How does a protein grip a stretch of β-strands where greasy side chains lie beside charged ones? It has to cover the nonpolar surface without stripping water from a charge and leaving it unpaired. That is the problem posed by this site on a bacterial ACT domain-containing protein, and our binder is a 115-residue nanobody. All the structures and binding outcomes here are computed predictions, with nothing measured.

The target: MIAHHLSIFAENKPGRLDHITEMLSEARINIRAIKISDLGEFGVIKTLVDDPDRAYQTLKEAHVSVSKKAIVAVIVDDTPGGLHTALKILTQQDINVEDSYGFVMNNQGILVIEVENVASVNELLKSSGLRLLSKEEIYAL

The starting nanobody: QLQLVESGGGLVQAGGSMRLSCAASRNIDIDAMGWHRQAPGKQRELVAKIFRGKPDYADSVKGRFTISRDNTKNTVYLQMNSLKVEDTAVYYCAAWSIGRARAYWGQGTQVTVSS

The predicted pose of the binder on its target:
Amino acid sequence: MIAHHLSIFAENKPGRLDHITEMLSEARINIRAIKISDLGEFGVIKTLVDDPDRAYQTLKEAHVSVSKKAIVAVIVDDTPGGLHTALKILTQQDINVEDSYGFVMNNQGILVIEVENVASVNELLKSSGLRLLSKEEIYAL
Amino acid sequence: QLQLVESGGGLVQAGGSMRLSCAASRNIDIDAMGWHRQAPGKQRELVAKIFRGKPDYADSVKGRFTISRDNTKNTVYLQMNSLKVEDTAVYYCAAWSIGRARAYWGQGTQVTVSS
Repeated sequence: MIAHHLSIFAENKPGRLDHITEMLSEARINIRAIKISDLGEFGVIKTLVDDPDRAYQTLKEAHVSVSKKAIVAVIVDDTPGGLHTALKILTQQDINVEDSYGFVMNNQGILVIEVENVASVNELLKSSGLRLLSKEEIYAL
Repeated sequence: QLQLVESGGGLVQAGGSMRLSCAASRNIDIDAMGWHRQAPGKQRELVAKIFRGKPDYADSVKGRFTISRDNTKNTVYLQMNSLKVEDTAVYYCAAWSIGRARAYWGQGTQVTVSS
């Protein structure tokens, strides 16, 4: 079972984020995390939501440029060095990380990683001693 | 990594025309392409961009410049007509990718419009 977040591409205009979050709110979709990348004339919004399939359909029907991207979520210690340990394992295993972001929820550090091959990355990270969130846990954050 | 390669710049007389091209070195997921320029002593400014087949132009070039894109080759073109001395600048190709959350820039090509 593959977990997803959304990647949204939009022109940088006043009210862009407000409009997207309004559409998700009207669809009763909870946003767990947002990462915004400003690329000048355009921006990319990565968002972790409780129902990515419904969020995708909502935005797609509104003609928003959106993709579902496969992710893994790693529990990292919310202590000095916790994130470094997780990133070191990724580097040592030469895992192709397309994008990542982290946040704290319920006193847990959570590192979200965008990957091409979820099954192999999940197996590798578990065998390295990292604790991963299941698809159900990710959406229930 | 992805490289953008501009071509077509040079010297042209005022009132003349010039066509710039920019090709991506790899065929990756590029969602939008465009052109910026920087004249001496000025800040870099948008000239034109194209996203999902819809062009958008700076007011200073509307009606004179045309942007187009060949998605099969990840190549963007800028046709510049009725050139003015004020169009003299280094022109930079840009590309934006949703999947990679990145903007890519070329090295720039000089366009000089002489009176």

Numbering runs sequentially along each chain, with no antibody scheme applied. The nanobody's three binding loops are CDR1, CDR2 and CDR3, and each round alters the working design, the best variant so far.

Should we prioritize a variant carrying S97T and A103K, both in CDR3? Yes, predicted binding rises sharply, and it becomes the working design. Ala103 only grazes target Leu39, whereas Lys103 rests against it and forms a salt bridge with target Glu41. That glutamate also trades its salt bridge with binder Lys49 for a hydrogen bond with framework His36. Position 97 stays peripheral, so the lysine is the likelier cause, though this round cannot separate the two.

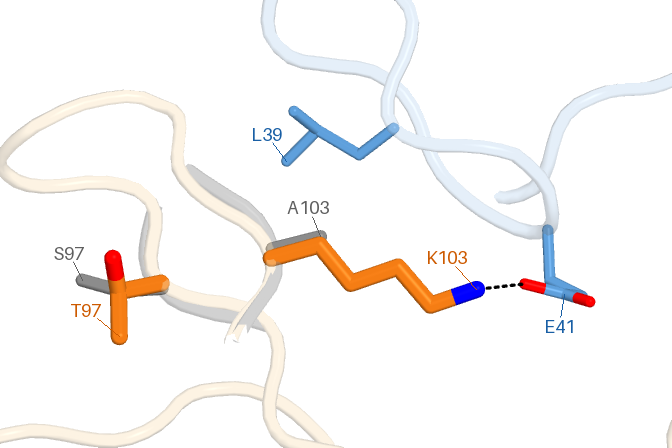
A103K and S97T near Leu39 and Glu41, with old side chains gray, new ones orange and target residues blue. Throughout, dashed lines are the polar contacts of just the one model drawn; the description keeps to bonds found in a majority of the models.

Is the variant with A32Y and I98T a stronger or a weaker binder? Much weaker, by prediction. Ala32 in CDR1 sits against target Phe9 and Phe42, while Ile98 in CDR3 covers target Ser7, Ile8, Phe9 and Val44. The variant cannot be placed reliably, so crowding by tyrosine and lost nonpolar contact with threonine remain guesses.

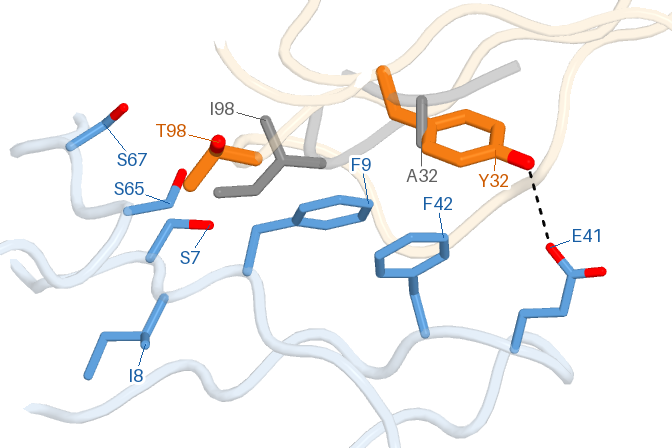
A32Y and I98T, with target residues including Ser7, Phe9 and Phe42.

Does R102I loosen the binder's hold? No, the predicted hold is about the same, and we keep the arginine. Either side chain at this CDR3 position merely brushes target Leu39, which may explain why removing a charge matters so little.

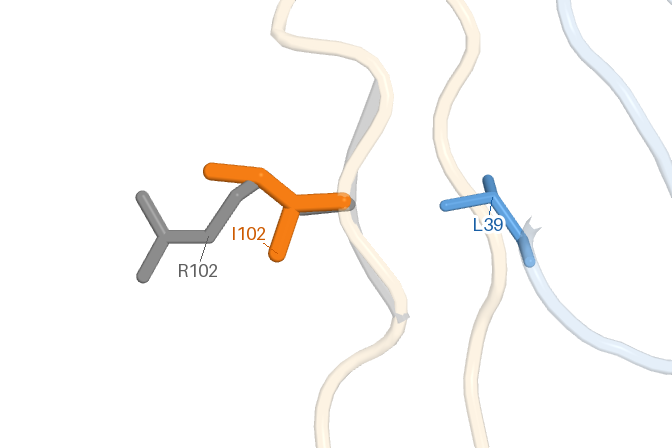
R102I beside target Leu39.

Do I98Y and R100N make a better binder or a worse one? A worse one, as modelled. Tyr98 makes a backbone hydrogen bond to target Ser7 and meets Phe9 and Ser67, but gives up isoleucine's packing against Ile8 and Val44. Nearby in CDR3, Arg100 had a hydrogen bond to target Asn96, while Asn100 only skims target Glu98. Either loss could contribute.

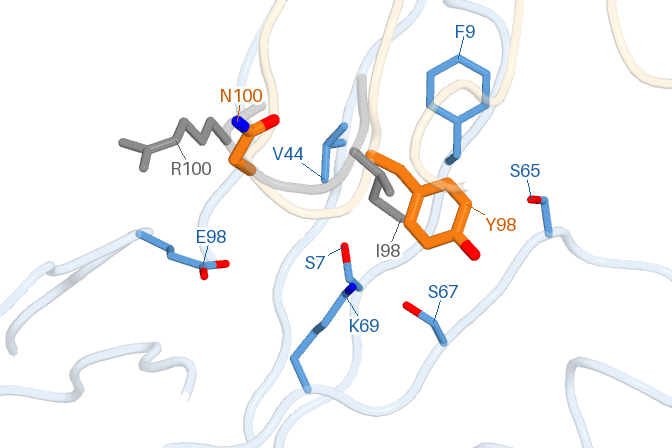
I98Y and R100N, with target residues including Ser7, Phe9, Ser67 and Glu98.

With D31S, F51L and R52N, does the nanobody hold on as well as before? Yes, it is predicted to hold better, and all three are carried forward. Ser31 in CDR1 keeps the contact with target Phe9, and Leu51 in CDR2 still meets Phe9 and Phe42. Binder position 52 shifts its hydrogen bond from the backbone of target His63 to Ser65, and binder Ile98 gains target Val66. Removing a charge beside a phenyl ring may help, but no single substitution can claim the gain.

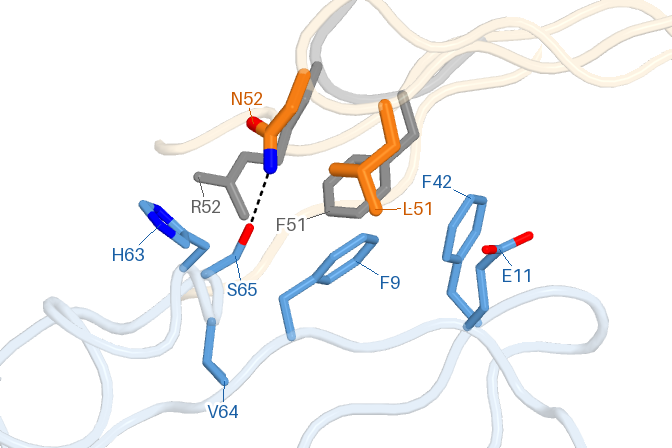
F51L and R52N, with target residues including Phe9, Phe42, His63 and Ser65.

Would W96L with G99Q deserve priority at the bench? No, predicted binding falls steeply, and no dependable arrangement of the complex emerges. In CDR3, Trp96 spans target Phe9, Leu39, Glu41 and Phe42 and hydrogen-bonds to the Leu39 backbone, while the backbone of Gly99 bonds to target Lys46. Leucine lacks tryptophan's breadth and its ring NH, and glutamine may restrict a bend that glycine allows.

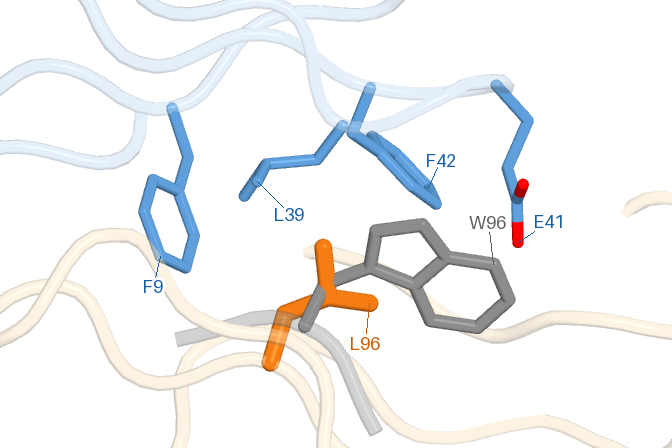
W96L among target Phe9, Leu39, Glu41 and Phe42.

Do K49I, T97M and K103I strengthen or weaken binding? They weaken it greatly in the prediction. Lys49 in CDR2 pairs with target Glu11, and Lys103 with target Glu41, while Thr97 hardly reaches the surface. The new contacts are too uncertain to read, but depriving two glutamates of their positive partners is a plausible cost.

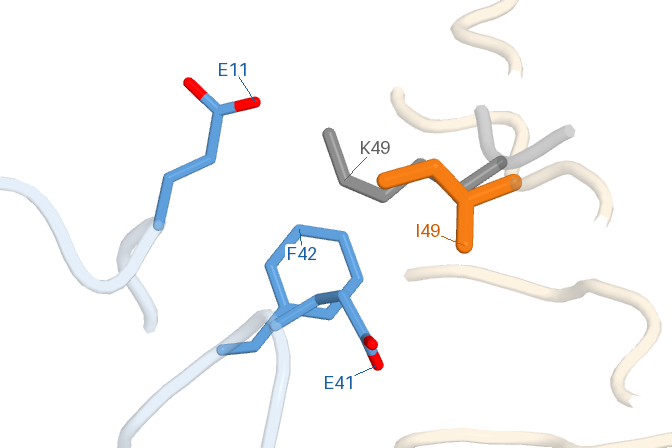
K49I near target Glu11, Glu41 and Phe42.

Is the hold reduced by N52Q, A101D and K103P? Yes, the expected hold is far poorer, and the model settles on no trustworthy placement. Before the change, Asn52 bonds to target Ser65, Ala101 in CDR3 lies against target Val44, and Lys103 pairs with target Glu41. Aspartate would bring a charge to a nonpolar contact, and proline cannot make the salt bridge, though we cannot apportion blame.

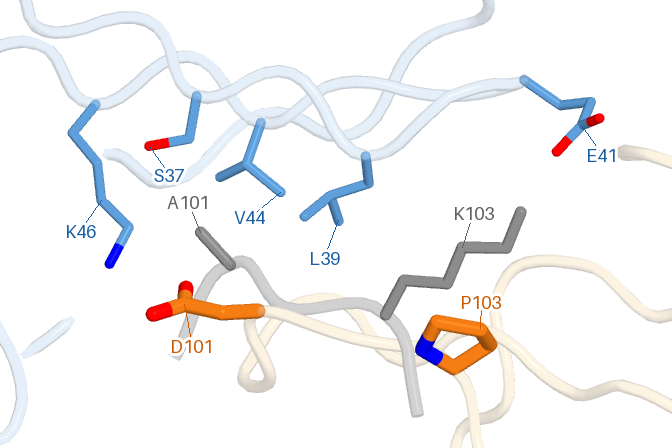
A101D and K103P, with target residues including Glu41 and Val44.

What about S31F, I98H and R102L: better or worse? Far worse, as computed, with no reliable bound structure to inspect. Position 102 has already tolerated a nonpolar residue, so suspicion falls on the other two. Phenylalanine may crowd target Phe9 where Ser31 fits, and the more polar histidine may be a poor replacement for Ile98 against target Ile8, Phe9 and Val66.

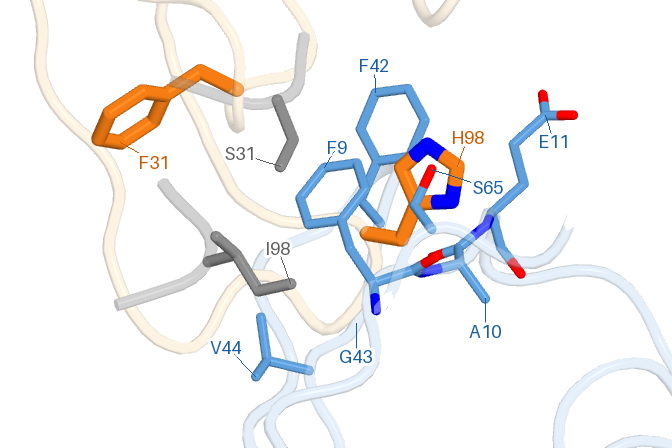
I98H and S31F laid onto the earlier design's pose, with target residues including Phe9, Phe42 and Val44.

Does the grip survive D56L, R100H and A101S? No, it is predicted to be much weaker. Leu56 in CDR2 removes a negative charge close to target Glu11, which sounds helpful. His100 still meets target Glu98 and Ser101 still meets target Val44, although binder Ile98 loses target Val66. A hydroxyl against valine may be unfavorable, but these contacts do not fully explain so large a drop.

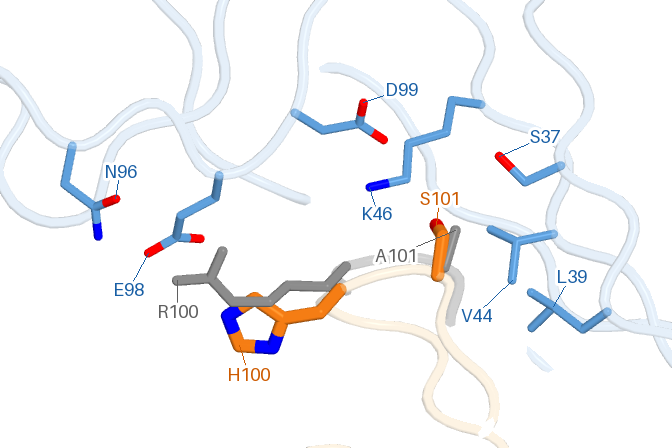
A101S and R100H, with target residues including Val44, Lys46 and Glu98.

Should L51F go on our list to make? Yes, predicted binding rises, and this becomes the working design. Phenylalanine keeps leucine's contacts with target Phe9 and Phe42 and extends to Ser65, although binder Asn52 loses its hydrogen bond to that serine. A broad ring probably suits the two target rings better. Notice that F51L arrived within a successful trio, so a group can improve while carrying an unhelpful member.

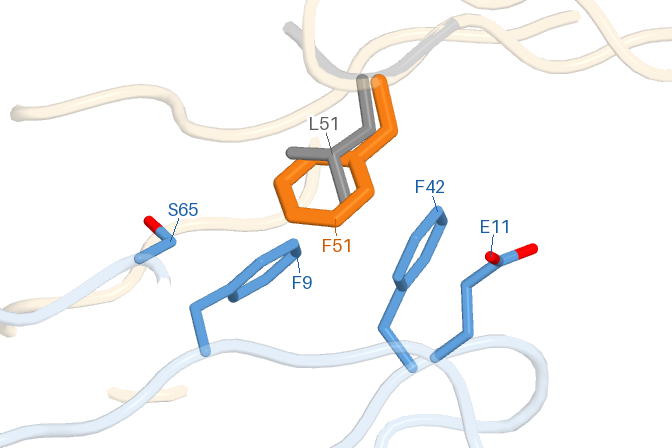
L51F with target Phe9, Glu11, Phe42 and Ser65.

Is a variant with S31P and R100S stronger or weaker? Neither, it is predicted to be about on par, and the working design stands. Pro31 touches target Phe9 as serine does. Arg100 here only skirts target Glu98 and Glu116, and Ser100 has equally faint contact with target Lys46, so little seems to be at stake.

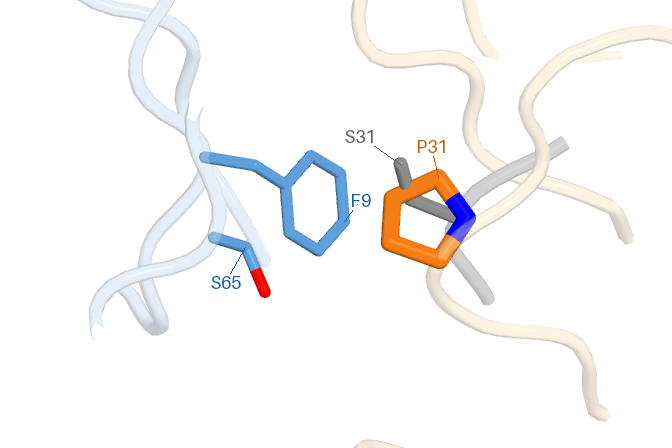
S31P near target Phe9 and Ser65.

Does A101V on its own weaken the hold? Yes, the modelled hold drops severely. Valine keeps target Val44 and adds Leu39, but binder Ile98 shifts from target Val66 to Val44, and binder Gly99 loses its backbone hydrogen bond to target Lys46. Two extra methyl groups appear enough to displace the loop, so an added contact need not mean a better fit.

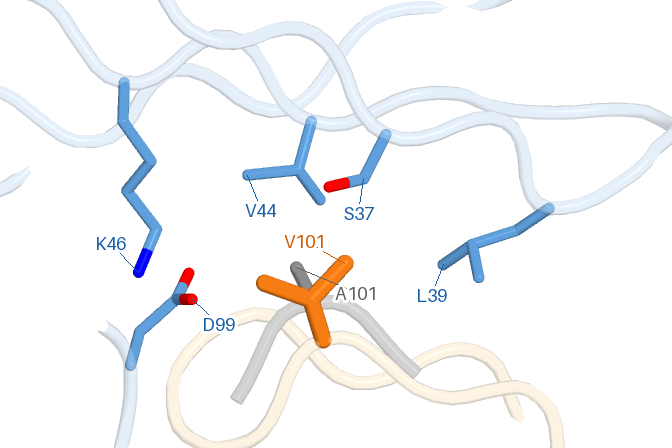
A101V, with target residues including Leu39, Val44 and Lys46.

And does pairing F51P with A101V give a better or a worse binder? A far worse one than the working design, by prediction. Pro51 retains target Phe42 but loses Phe9 and Ser65. Val101 presses against target Ser37, Leu39 and Val44, while binder Ile98 gains Val44 and leaves Ile8 and Val66. The loop again seems displaced, now with less cover from CDR2 as well.

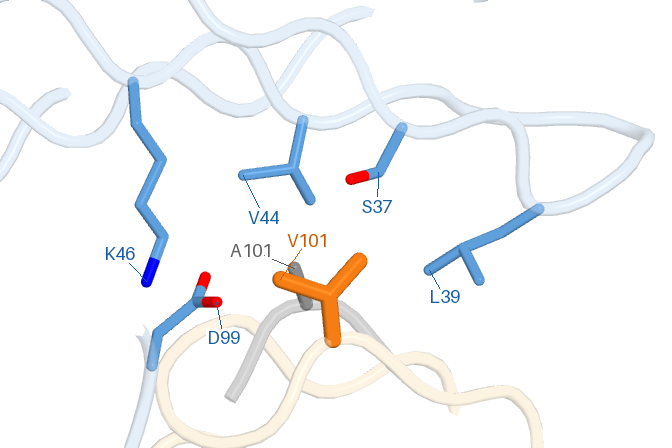
A101V in the paired variant, with target residues including Ser37, Leu39 and Val44.

Does the W96I variant hold on as well as before? No, its computed binding is much poorer. Isoleucine still reaches target Phe9, Leu39 and Phe42, but loses the Glu41 contact and the hydrogen bond to the Leu39 backbone. Binder Lys103 picks up a bond to that backbone without making good the loss. Nonpolar character alone is apparently insufficient here.

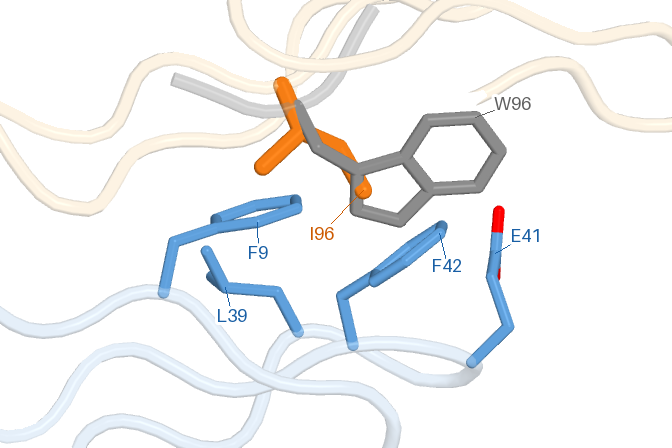
W96I among target Phe9, Leu39, Glu41 and Phe42.

Is K103Y a substitution to prioritize? No, predicted binding falls a long way. Tyrosine lies against target Leu39 but forfeits the salt bridge to Glu41. Binder Lys49 regains its pairing with that glutamate, yet the hydrogen bonds from binder His36 to Glu41 and from binder Trp96 to Leu39 both disappear. This single change suggests that Lys103 supports a small polar network.

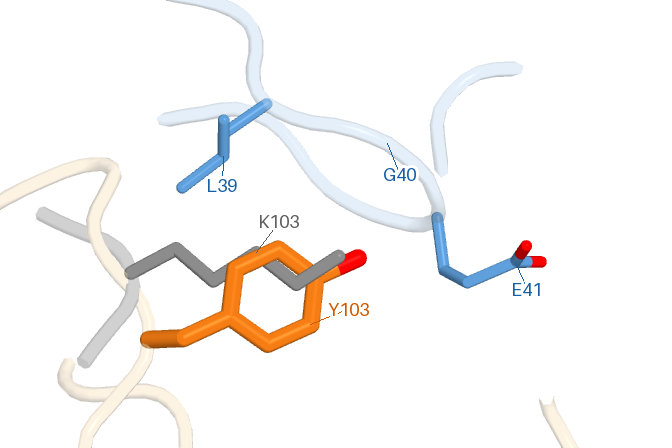
K103Y beside target Leu39, Gly40 and Glu41.

Do D29L and T97P leave us with a stronger or a weaker binder? A much weaker one is expected. Asp29 in CDR1 forms a salt bridge with target Lys69, and neither new residue keeps a lasting contact. Binder Ile98 also comes away from target Ser7, Ile8 and Phe9. Although Thr97 scarcely touches the target, proline there may distort the backbone that positions its neighbor.

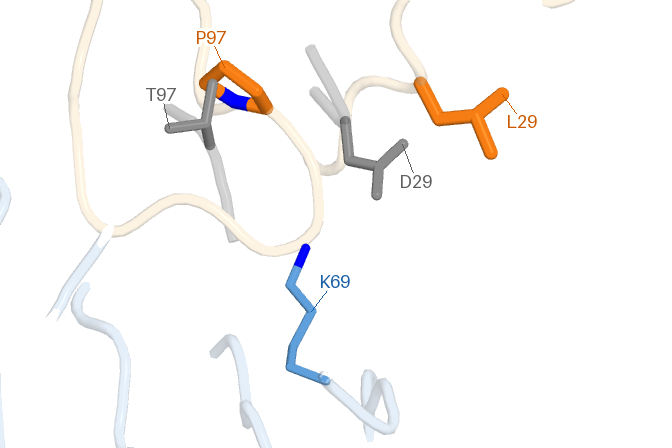
T97P and D29L, with target Lys69.

Do W96F, I98F and R102Y reduce the hold? Yes, and the predicted loss is large. Phe96 meets the same four target residues as tryptophan but cannot donate its hydrogen bond, and binder Lys103 bonds to the Leu39 backbone instead. Phe98 spreads onto target Ser65 and Ser67 as binder Phe51 loses Ser65, while Tyr102 stays marginal. The missing ring NH or crowding at 98 could be responsible, but the contacts do not settle it.

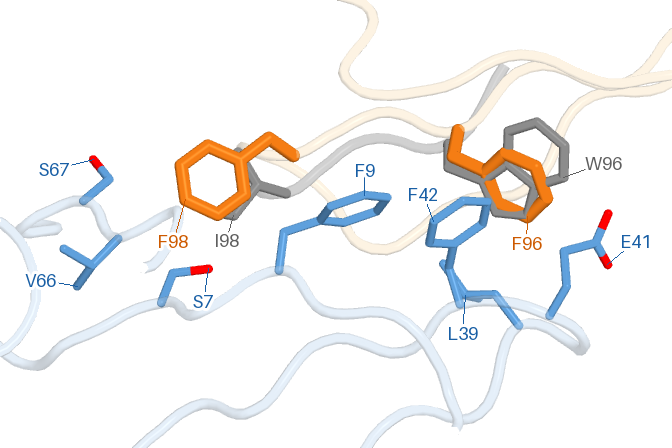
I98F and W96F, with target residues including Phe9, Leu39, Phe42 and Val66.

The highest-ranked design is therefore the one produced by L51F. It differs from the start by D31S, R52N, S97T and A103K, and it is predicted to bind far better, with a confidently modelled interface.

Its sequence: QLQLVESGGGLVQAGGSMRLSCAASRNIDISAMGWHRQAPGKQRELVAKIFNGKPDYADSVKGRFTISRDNTKNTVYLQMNSLKVEDTAVYYCAAWTIGRARKYWGQGTQVTVSS

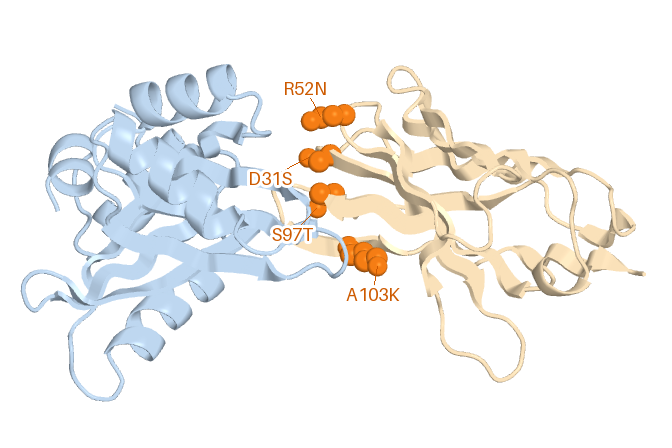
The final complex, with the target pale blue, the binder pale orange and side chains that differ from the start as orange spheres.

So what does this target want? The predictions favor aromatic cover for its Phe9 and Phe42, supplied by binder Phe51 and by Trp96, which also hydrogen-bonds to the target backbone. They favor a small alanine at binder position 101 against target Val44, and a lysine at 103 facing target Glu41. Single substitutions support each of those four choices.

On the less direct evidence of grouped substitutions, they also favor keeping binder Ile98 along the target strand, small residues at 32 and 99, and binder Lys49 and Asp29 opposite target Glu11 and Lys69, respectively. Binder positions 31, 100 and 102 tolerate at least some change. What the predictions discourage is extra bulk at 101, proline at 97 or 103, and trading a salt bridge or tryptophan's hydrogen bond for nonpolar contact alone.